Designing a minibinder against an ImmA/IrrE family metallo-endopeptidase

An arginine on a strand of this Lactobacillaceae ImmA/IrrE family metallo-endopeptidase offers a binder both a positive charge and a long side chain to lean against. The starting 65-residue minibinder meets it with two aspartates, a phenylalanine and a leucine. Every complex here is a computed model, and every outcome a prediction rather than a measurement.

Target sequence: MNDILEELFKYIRSLGIEARLMQLSPFTPSACNPHTRRIAVNMNWYNKGELPFQVAHEIGHVLNEDDACILYYSTDVSKSKIEHAANSTALDLLIPIYFRDCDFENVNAANFMSKLAIPARMEEEVRNKLTVYFWGRQ

Starting binder, the first working design: MRRRRRRGEPLTEEEALDFAADLVEPIIRKMRRRGRRVDDAAELYQELYESALKWYWWDEDDFRR

Backbone model:
């Protein structure tokens, strides 16, 4: 169930970000315009499990105020840094939503990453952010 | 022309055109960076516009599927 998508949309609506749920080709990616703070979300994406993280990633570009030209015309190095920052922001959005009603003794980082198709290379960052999140809750 | 309505309702024609115009280029650029050829940008624009107009989610429970 995509309770997570609903929570993401509630959150970005509160920030004045306009997201629209579209029925496009199964291979048309979701995308954003950070300048206008708008996101087109393709609900027909062929891999449904990827949607929550993909949407959070696009929100990350908007929140990070990424320049559209830099997003799509930058060198590989600059693009890689921007994409990693968007993924990092995506985790900051998703962790409070996913773990809102979870006690720390029930935390399973591997299961969280598997359910949301978070790239395995991000495991150390995920675990660090989870530690910070639960310390902030006490 | 109908007035702007509650959250989750379909856009007006003018709003849908504006949204589609705004998002067509970001999508094309993303497809191109993935090595995909966009054969007809006008077709993508029309698809975006029609989807924005035909947003049938009068029932917010669609997120729960």

What happens when the binder takes p.Asp22Gln, p.Lys30Tyr, p.Arg34Val and p.Phe63Tyr? Asp22 and Lys30 form salt bridges with target Arg38 and Glu58, Arg34 touches target Pro29, and Phe63 meets target Leu5, Glu6 and Phe9. Predicted affinity falls sharply. No reliable pose emerges, plausibly because both bridging charges are gone.

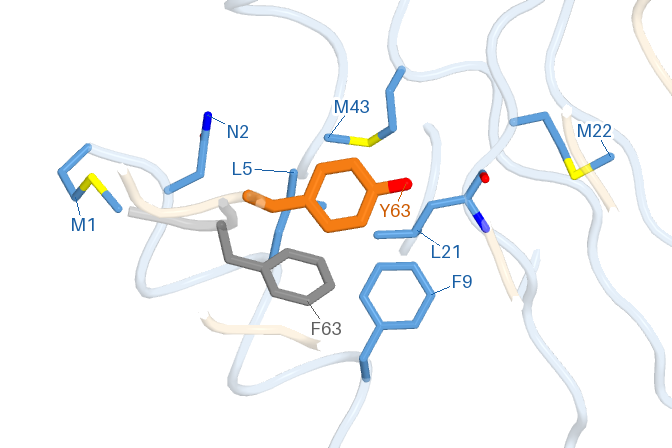
Binder p.Phe63Tyr is overlaid on the earlier pose near target Leu5 and Phe9, with the old side chain gray, the new orange and the target blue. The close-ups each come from a single predicted structure, whose polar contacts are dashed; the text goes by what most predictions agree on, which may be fewer bonds.

How do p.Asp39Pro, p.Trp57Asp, p.Trp58Leu and p.Phe63Leu fare? Asp39 and Trp58 lack steady contacts, Trp57 grazes target Leu21, and Phe63 rests on the target's first helix. The modelled interface improves, and this becomes the working design. The new side chains touch lightly at most, but binder Asp22 gains a backbone hydrogen bond to target Asn33 and binder Arg33 leaves the like-charged target Lys79, so a shifted pose may be responsible.

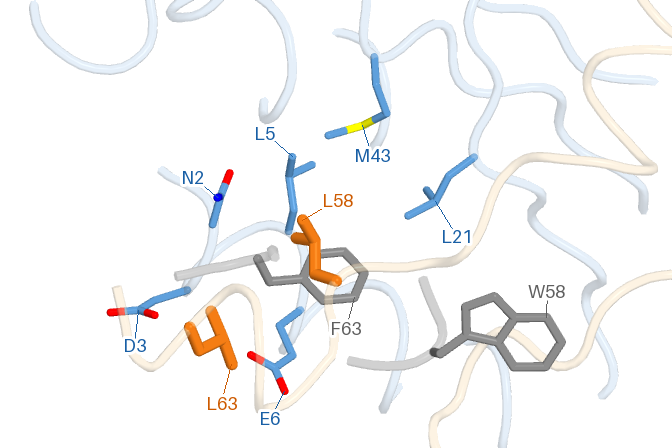
Binder p.Phe63Leu and p.Trp58Leu appear near target Asn2, Leu5 and Leu21.

What about p.Glu9Gln, p.Ile27Leu and p.Glu47Leu? Glu9 has a backbone hydrogen bond with target Arg20, Ile27 touches target Thr28, and Glu47 bonds to the backbone of target Ser25. The design comes out far behind in the prediction. Leu27 adds target Ala31, but both hydrogen bonds vanish, which may outweigh the extra packing.

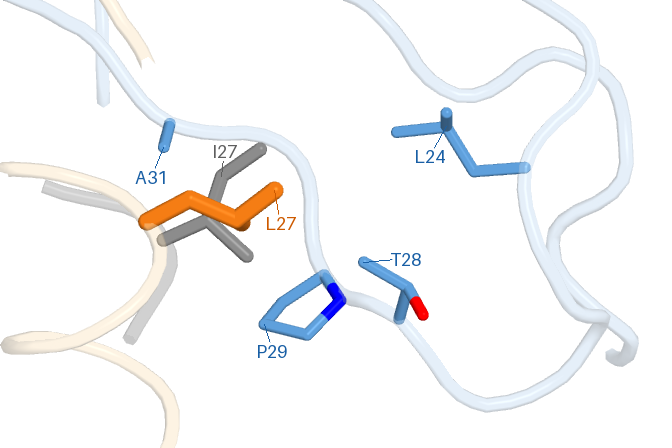
Binder p.Ile27Leu is shown with target Thr28 and Ala31.

What follows from p.Ile27Leu, p.Arg29Lys, p.Asp57Ser and p.Leu63Phe? Ile27 and Arg29 lie against target Thr28 and Tyr72, while Asp57 and Leu63 make glancing contacts. Predicted affinity falls. Leu27 adds target Pro29 and Ala31, and Phe63 finds target Leu21, but Lys29 loses the tyrosine, whose ring may prefer arginine's flat tip.

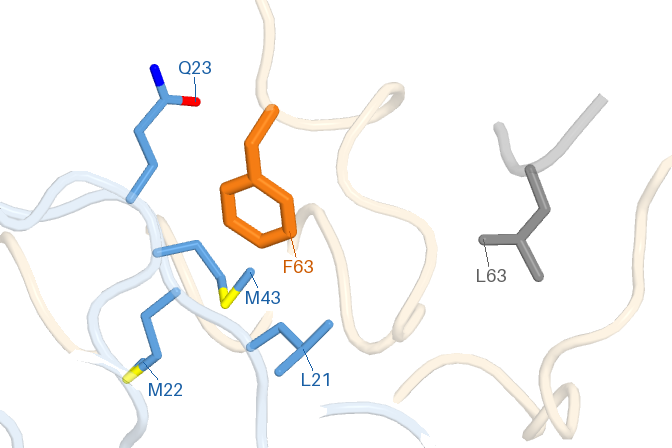
Binder p.Leu63Phe is shown with target Leu21 and Met43.

What do p.Glu60Ile and p.Arg64Leu do? Neither old residue has a steady target partner. Predicted affinity is about level, and the working design stays. Ile60 reaches target Phe9, apparently too little to matter here, while Leu64 remains unengaged.

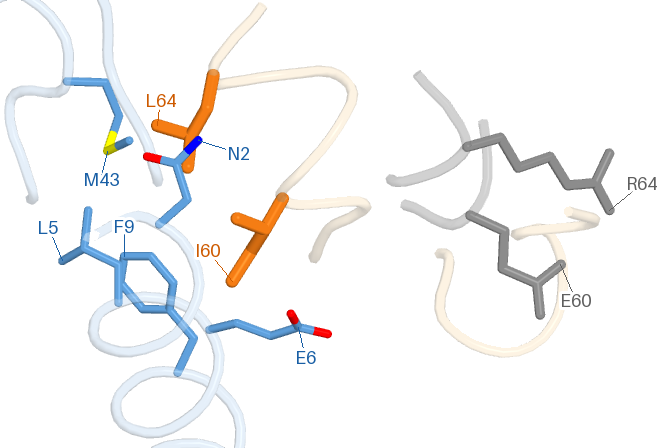
Binder p.Arg64Leu and p.Glu60Ile appear near target Leu5 and Phe9.

How does the binder respond to p.Phe19Asp, p.Leu23Phe and p.Ile27Leu? Phe19 covers target Arg20, Met22, Arg38 and Ala40, Leu23 meets target Cys32 and Ala40, and Ile27 touches target Thr28. The modelled interface deteriorates severely, leaving no dependable pose. A buried charge and an added ring probably disrupt the nonpolar packing.

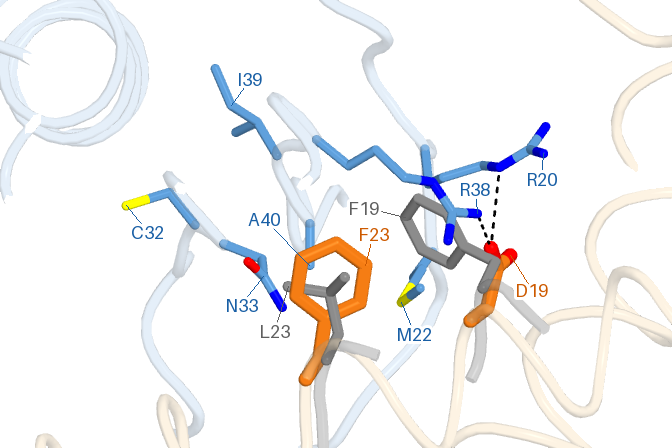
Binder p.Leu23Phe and p.Phe19Asp appear with target Met22, Arg38 and Ala40.

Where do p.Glu47Asn and p.Leu48Phe lead? Both old residues touch target Leu24, with Glu47 also bonding to target Ser25 and Leu48 meeting target Met22. This is a much poorer predicted binder. The shorter Asn47 loses the bond, and Phe48 reaches target Ala40 while binder Phe19 leaves target Met22, suggesting crowding.

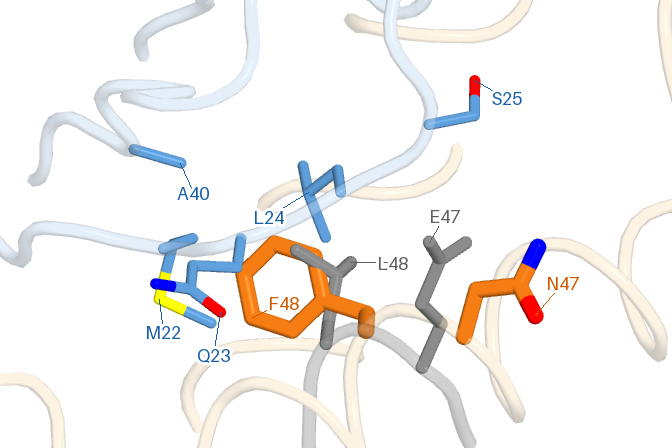
Binder p.Leu48Phe and p.Glu47Asn appear with target Met22, Leu24 and Ser25.

What of p.Ser51Tyr, p.Tyr56Leu and p.Asp57Val? Ser51 touches target Met22 and bonds to the backbone of target Gln23, and the other two brush target Leu21. Predicted affinity falls steeply. Tyr51 keeps those contacts, but hydrogen bonds to target Asn33 and Ser25 disappear elsewhere, perhaps because its bulk displaces the binder.

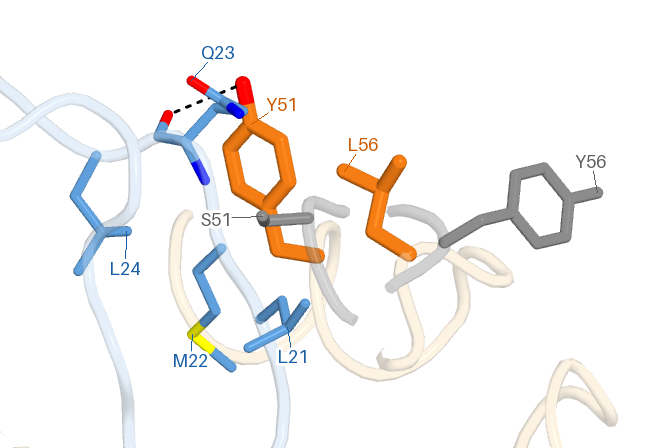
Binder p.Ser51Tyr and p.Tyr56Leu appear with target Leu21, Met22 and Gln23.

How do p.Tyr56His and p.Leu58Asn compare? Both old residues only skim the target around its Leu21. The prediction hardly moves, so the working design is retained. His56 has no steady partner and Asn58 grazes target Phe9, so probably little is at stake in this pose.

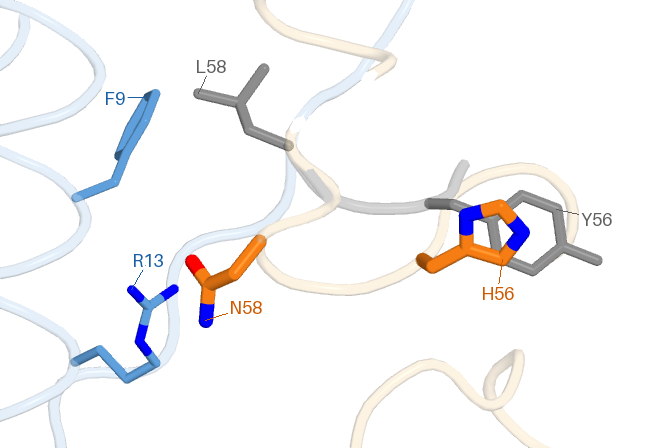
Binder p.Leu58Asn and p.Tyr56His appear with target Phe9 and Arg13.

What comes of p.Arg7Asp, p.Asp18Tyr and p.Ile27Phe? Arg7 touches target Phe9 near target Arg13, Asp18 pairs with target Arg38, and Ile27 meets target Thr28. The modelled interface deteriorates greatly. Phe27 adds target Leu24, Ala31 and Ala40, but losing the salt bridge and the Phe9 contact may cost more.

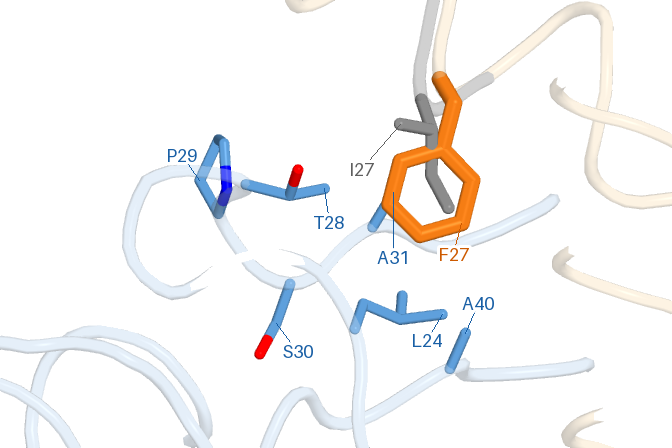
Binder p.Ile27Phe is shown with target Leu24, Thr28 and Ala40.

And p.Leu23Ile, p.Met31Ala, p.Trp55Tyr and p.Leu58Asp? Leu23 touches target Cys32 and Ala40, Met31 meets target Pro29, Trp55 spans target Leu21 to Gln23, and Leu58 makes only light contacts. The result is a poorer predicted binder. Ile23 keeps its partners, Ala31 and Tyr55 disengage, and Asp58 sets a charge against target Leu21. Either lost packing or that mismatch could be responsible.

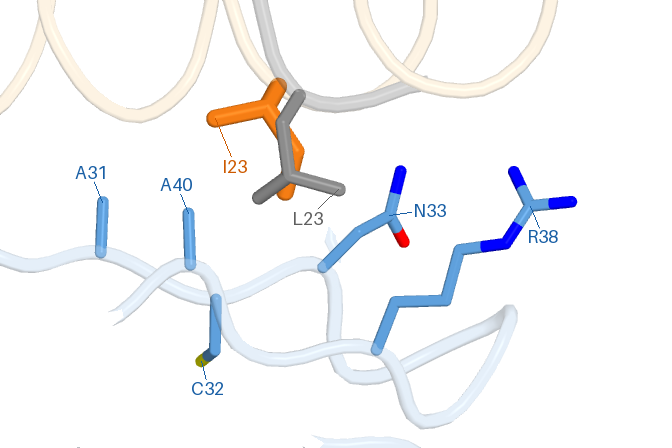
Binder p.Leu23Ile is shown with target Cys32 and Ala40.

What happens with p.Pro26Ile, p.Trp55Tyr and p.Glu60Ile? Pro26 rests on target Cys32, Trp55 spans target Leu21 to Gln23, and Glu60 is unengaged. Predicted affinity rises, giving a new working design. Ile26 meets target Asn33 and Tyr72, Tyr55 holds target Leu21 and Gln23, and Ile60 covers target Asn2, Leu5, Glu6 and Phe9. Removing a proline from a helix may help, since the other two edits appeared earlier without a gain, but no design isolates it.

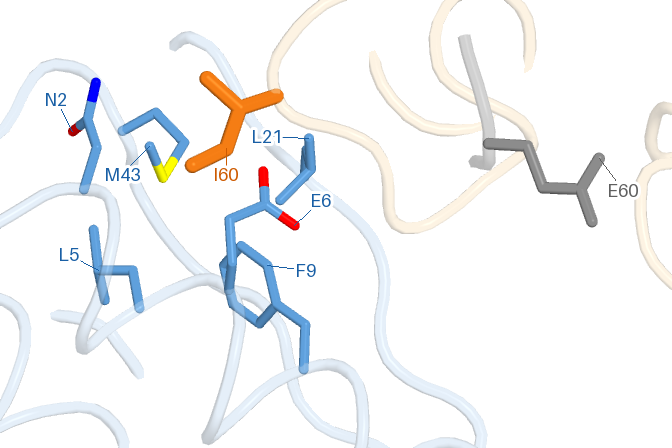
Binder p.Glu60Ile is shown with target Asn2, Leu5, Glu6 and Phe9.

How do p.Ile27Met and p.Arg29Glu fare? Ile27 now touches target Ala31, and Arg29 lies against target Tyr72 and Tyr73. The design comes out behind in the prediction. Met27 adds target Leu24 and Thr28, but Glu29 loses target Tyr73 and binder Tyr56 loses a backbone hydrogen bond to target Arg20, possibly a poor trade.

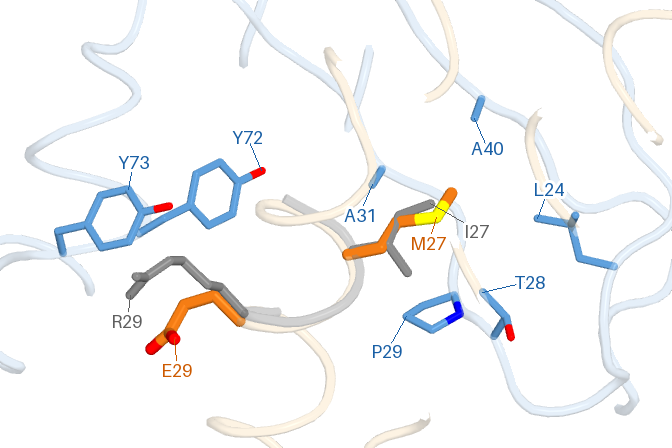
Binder p.Ile27Met and p.Arg29Glu appear with target Ala31, Tyr72 and Tyr73.

What do p.Val24Ala, p.Arg36Tyr and p.Leu44Ile bring? Val24 and Arg36 lack steady target contacts, and Leu44 grazes target Thr28. Predicted affinity falls a long way. Tyr36 and Ile44 merely brush target Phe27 and Thr28, and binder Tyr56 again loses its bond. The contacts do not explain so large a drop.

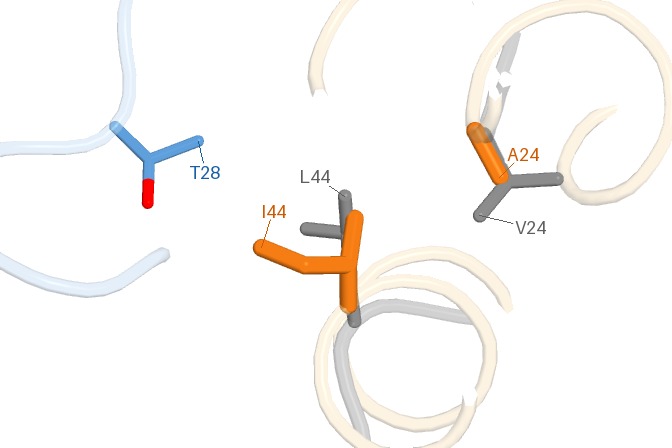
Binder p.Leu44Ile and p.Val24Ala appear with target Thr28.

What about p.Met1Pro and p.Met31Ala? Met1 has no lasting partner, while Met31 lies on target Thr28 and Pro29. This is a better predicted binder and becomes the working design. Ala31 keeps target Pro29, binder Arg37 gains target Phe27, and binder Leu44 and Glu47 gain target Leu24. Alanine may let the helices settle closer, though it is never tried alone and also featured in an earlier losing design.

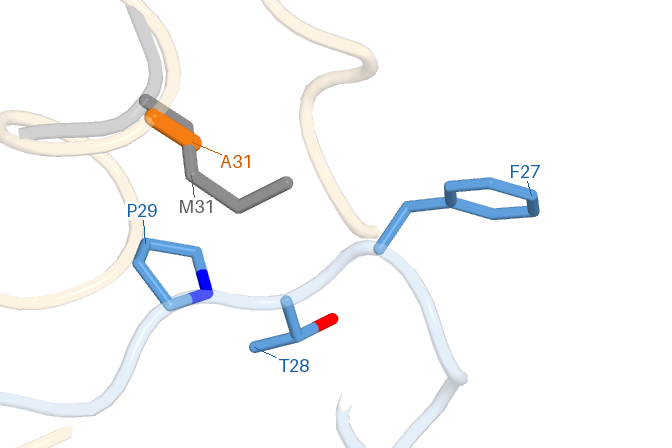
Binder p.Met31Ala is shown with target Phe27, Thr28 and Pro29.

Where do p.Leu11Met, p.Leu58Asp and p.Asp59Ser lead? Leu11 touches target Arg20, and Asp59 grazes target Leu21. Leu58 now nestles among target Phe9, Ile12, Ala19 and Leu21, with a backbone hydrogen bond to target Arg13. The modelled interface deteriorates sharply. Met11 keeps its partner, but Asp58 disengages. A charge probably suits this nonpolar pocket badly, and the earlier tolerance of asparagine may reflect a loop not yet seated there.

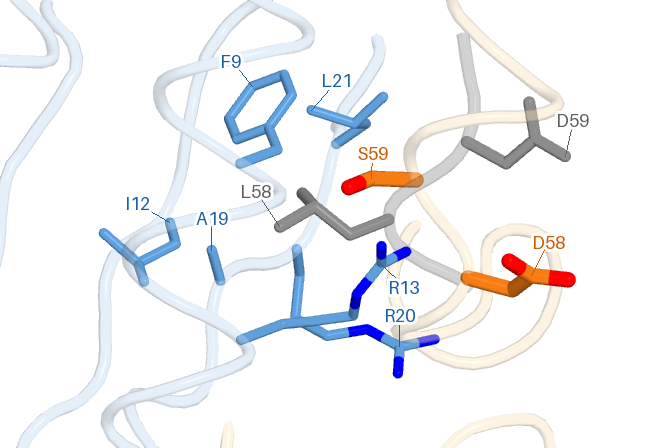
Binder p.Leu58Asp and p.Asp59Ser appear with target Phe9, Ile12 and Leu21.

What follows from p.Arg6Lys, p.Asp59His and p.Arg64Leu? Arg6 and Arg64 have no steady partners, and Asp59 skims target Leu21. The design finishes far behind in the prediction. His59 still skims that leucine, Leu64 reaches target Asn2, and binder Leu58 loses its bond to target Arg13. A disturbed loop is possible, but the contacts explain little.

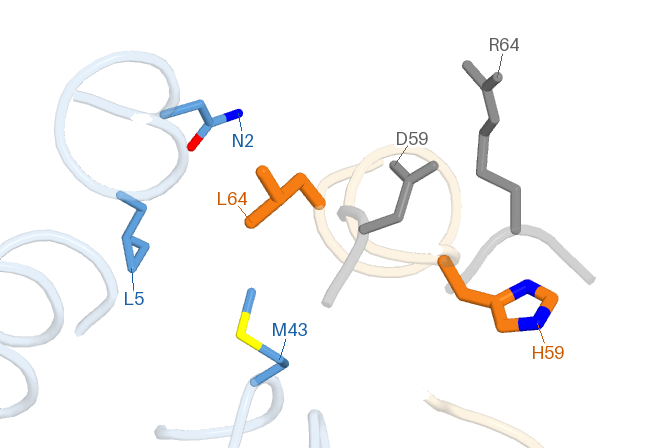
Binder p.Arg64Leu and p.Asp59His appear with target Asn2, Leu5 and Met43.

The best design overall is a far better predicted binder than the start, with a confidently modelled interface. It carries p.Met1Pro, p.Pro26Ile, p.Met31Ala, p.Asp39Pro, p.Trp55Tyr, p.Trp57Asp, p.Trp58Leu, p.Glu60Ile and p.Phe63Leu.

Final binder: PRRRRRRGEPLTEEEALDFAADLVEIIIRKARRRGRRVPDAAELYQELYESALKYYDLDIDDLRR

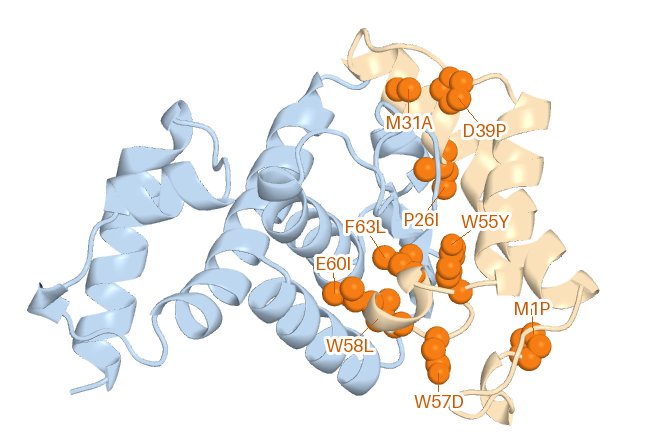
The whole final complex shows the target in pale blue and the binder in pale orange, with side chains changed from the start as orange spheres.

The predictions favor a nonpolar center bordered by matched charges, although grouped edits leave individual roles inferred. Binder Phe19, Leu23 and Leu48 cover the target's strands around its Met22 and Ala40. Acidic binder residues at 18 and 22 pair with target Arg38, binder Lys30 pairs with target Glu58, and binder Ile26 and Arg29 lie against target Tyr72. Aliphatic side chains at binder positions 58, 60 and 63 suit the patch around target Leu5, Phe9 and Leu21, while small ones fit binder positions 31 and 51.

The predictions disfavor designs that remove the salt bridges, put aspartate at binder position 19 or 58, or add aromatic bulk at 23, 48 or 51. Every design replacing binder Ile27, Arg29, Glu47 or Asp59 also falls behind, often despite new contacts, so added packing is favored only where the existing interface largely stays in place.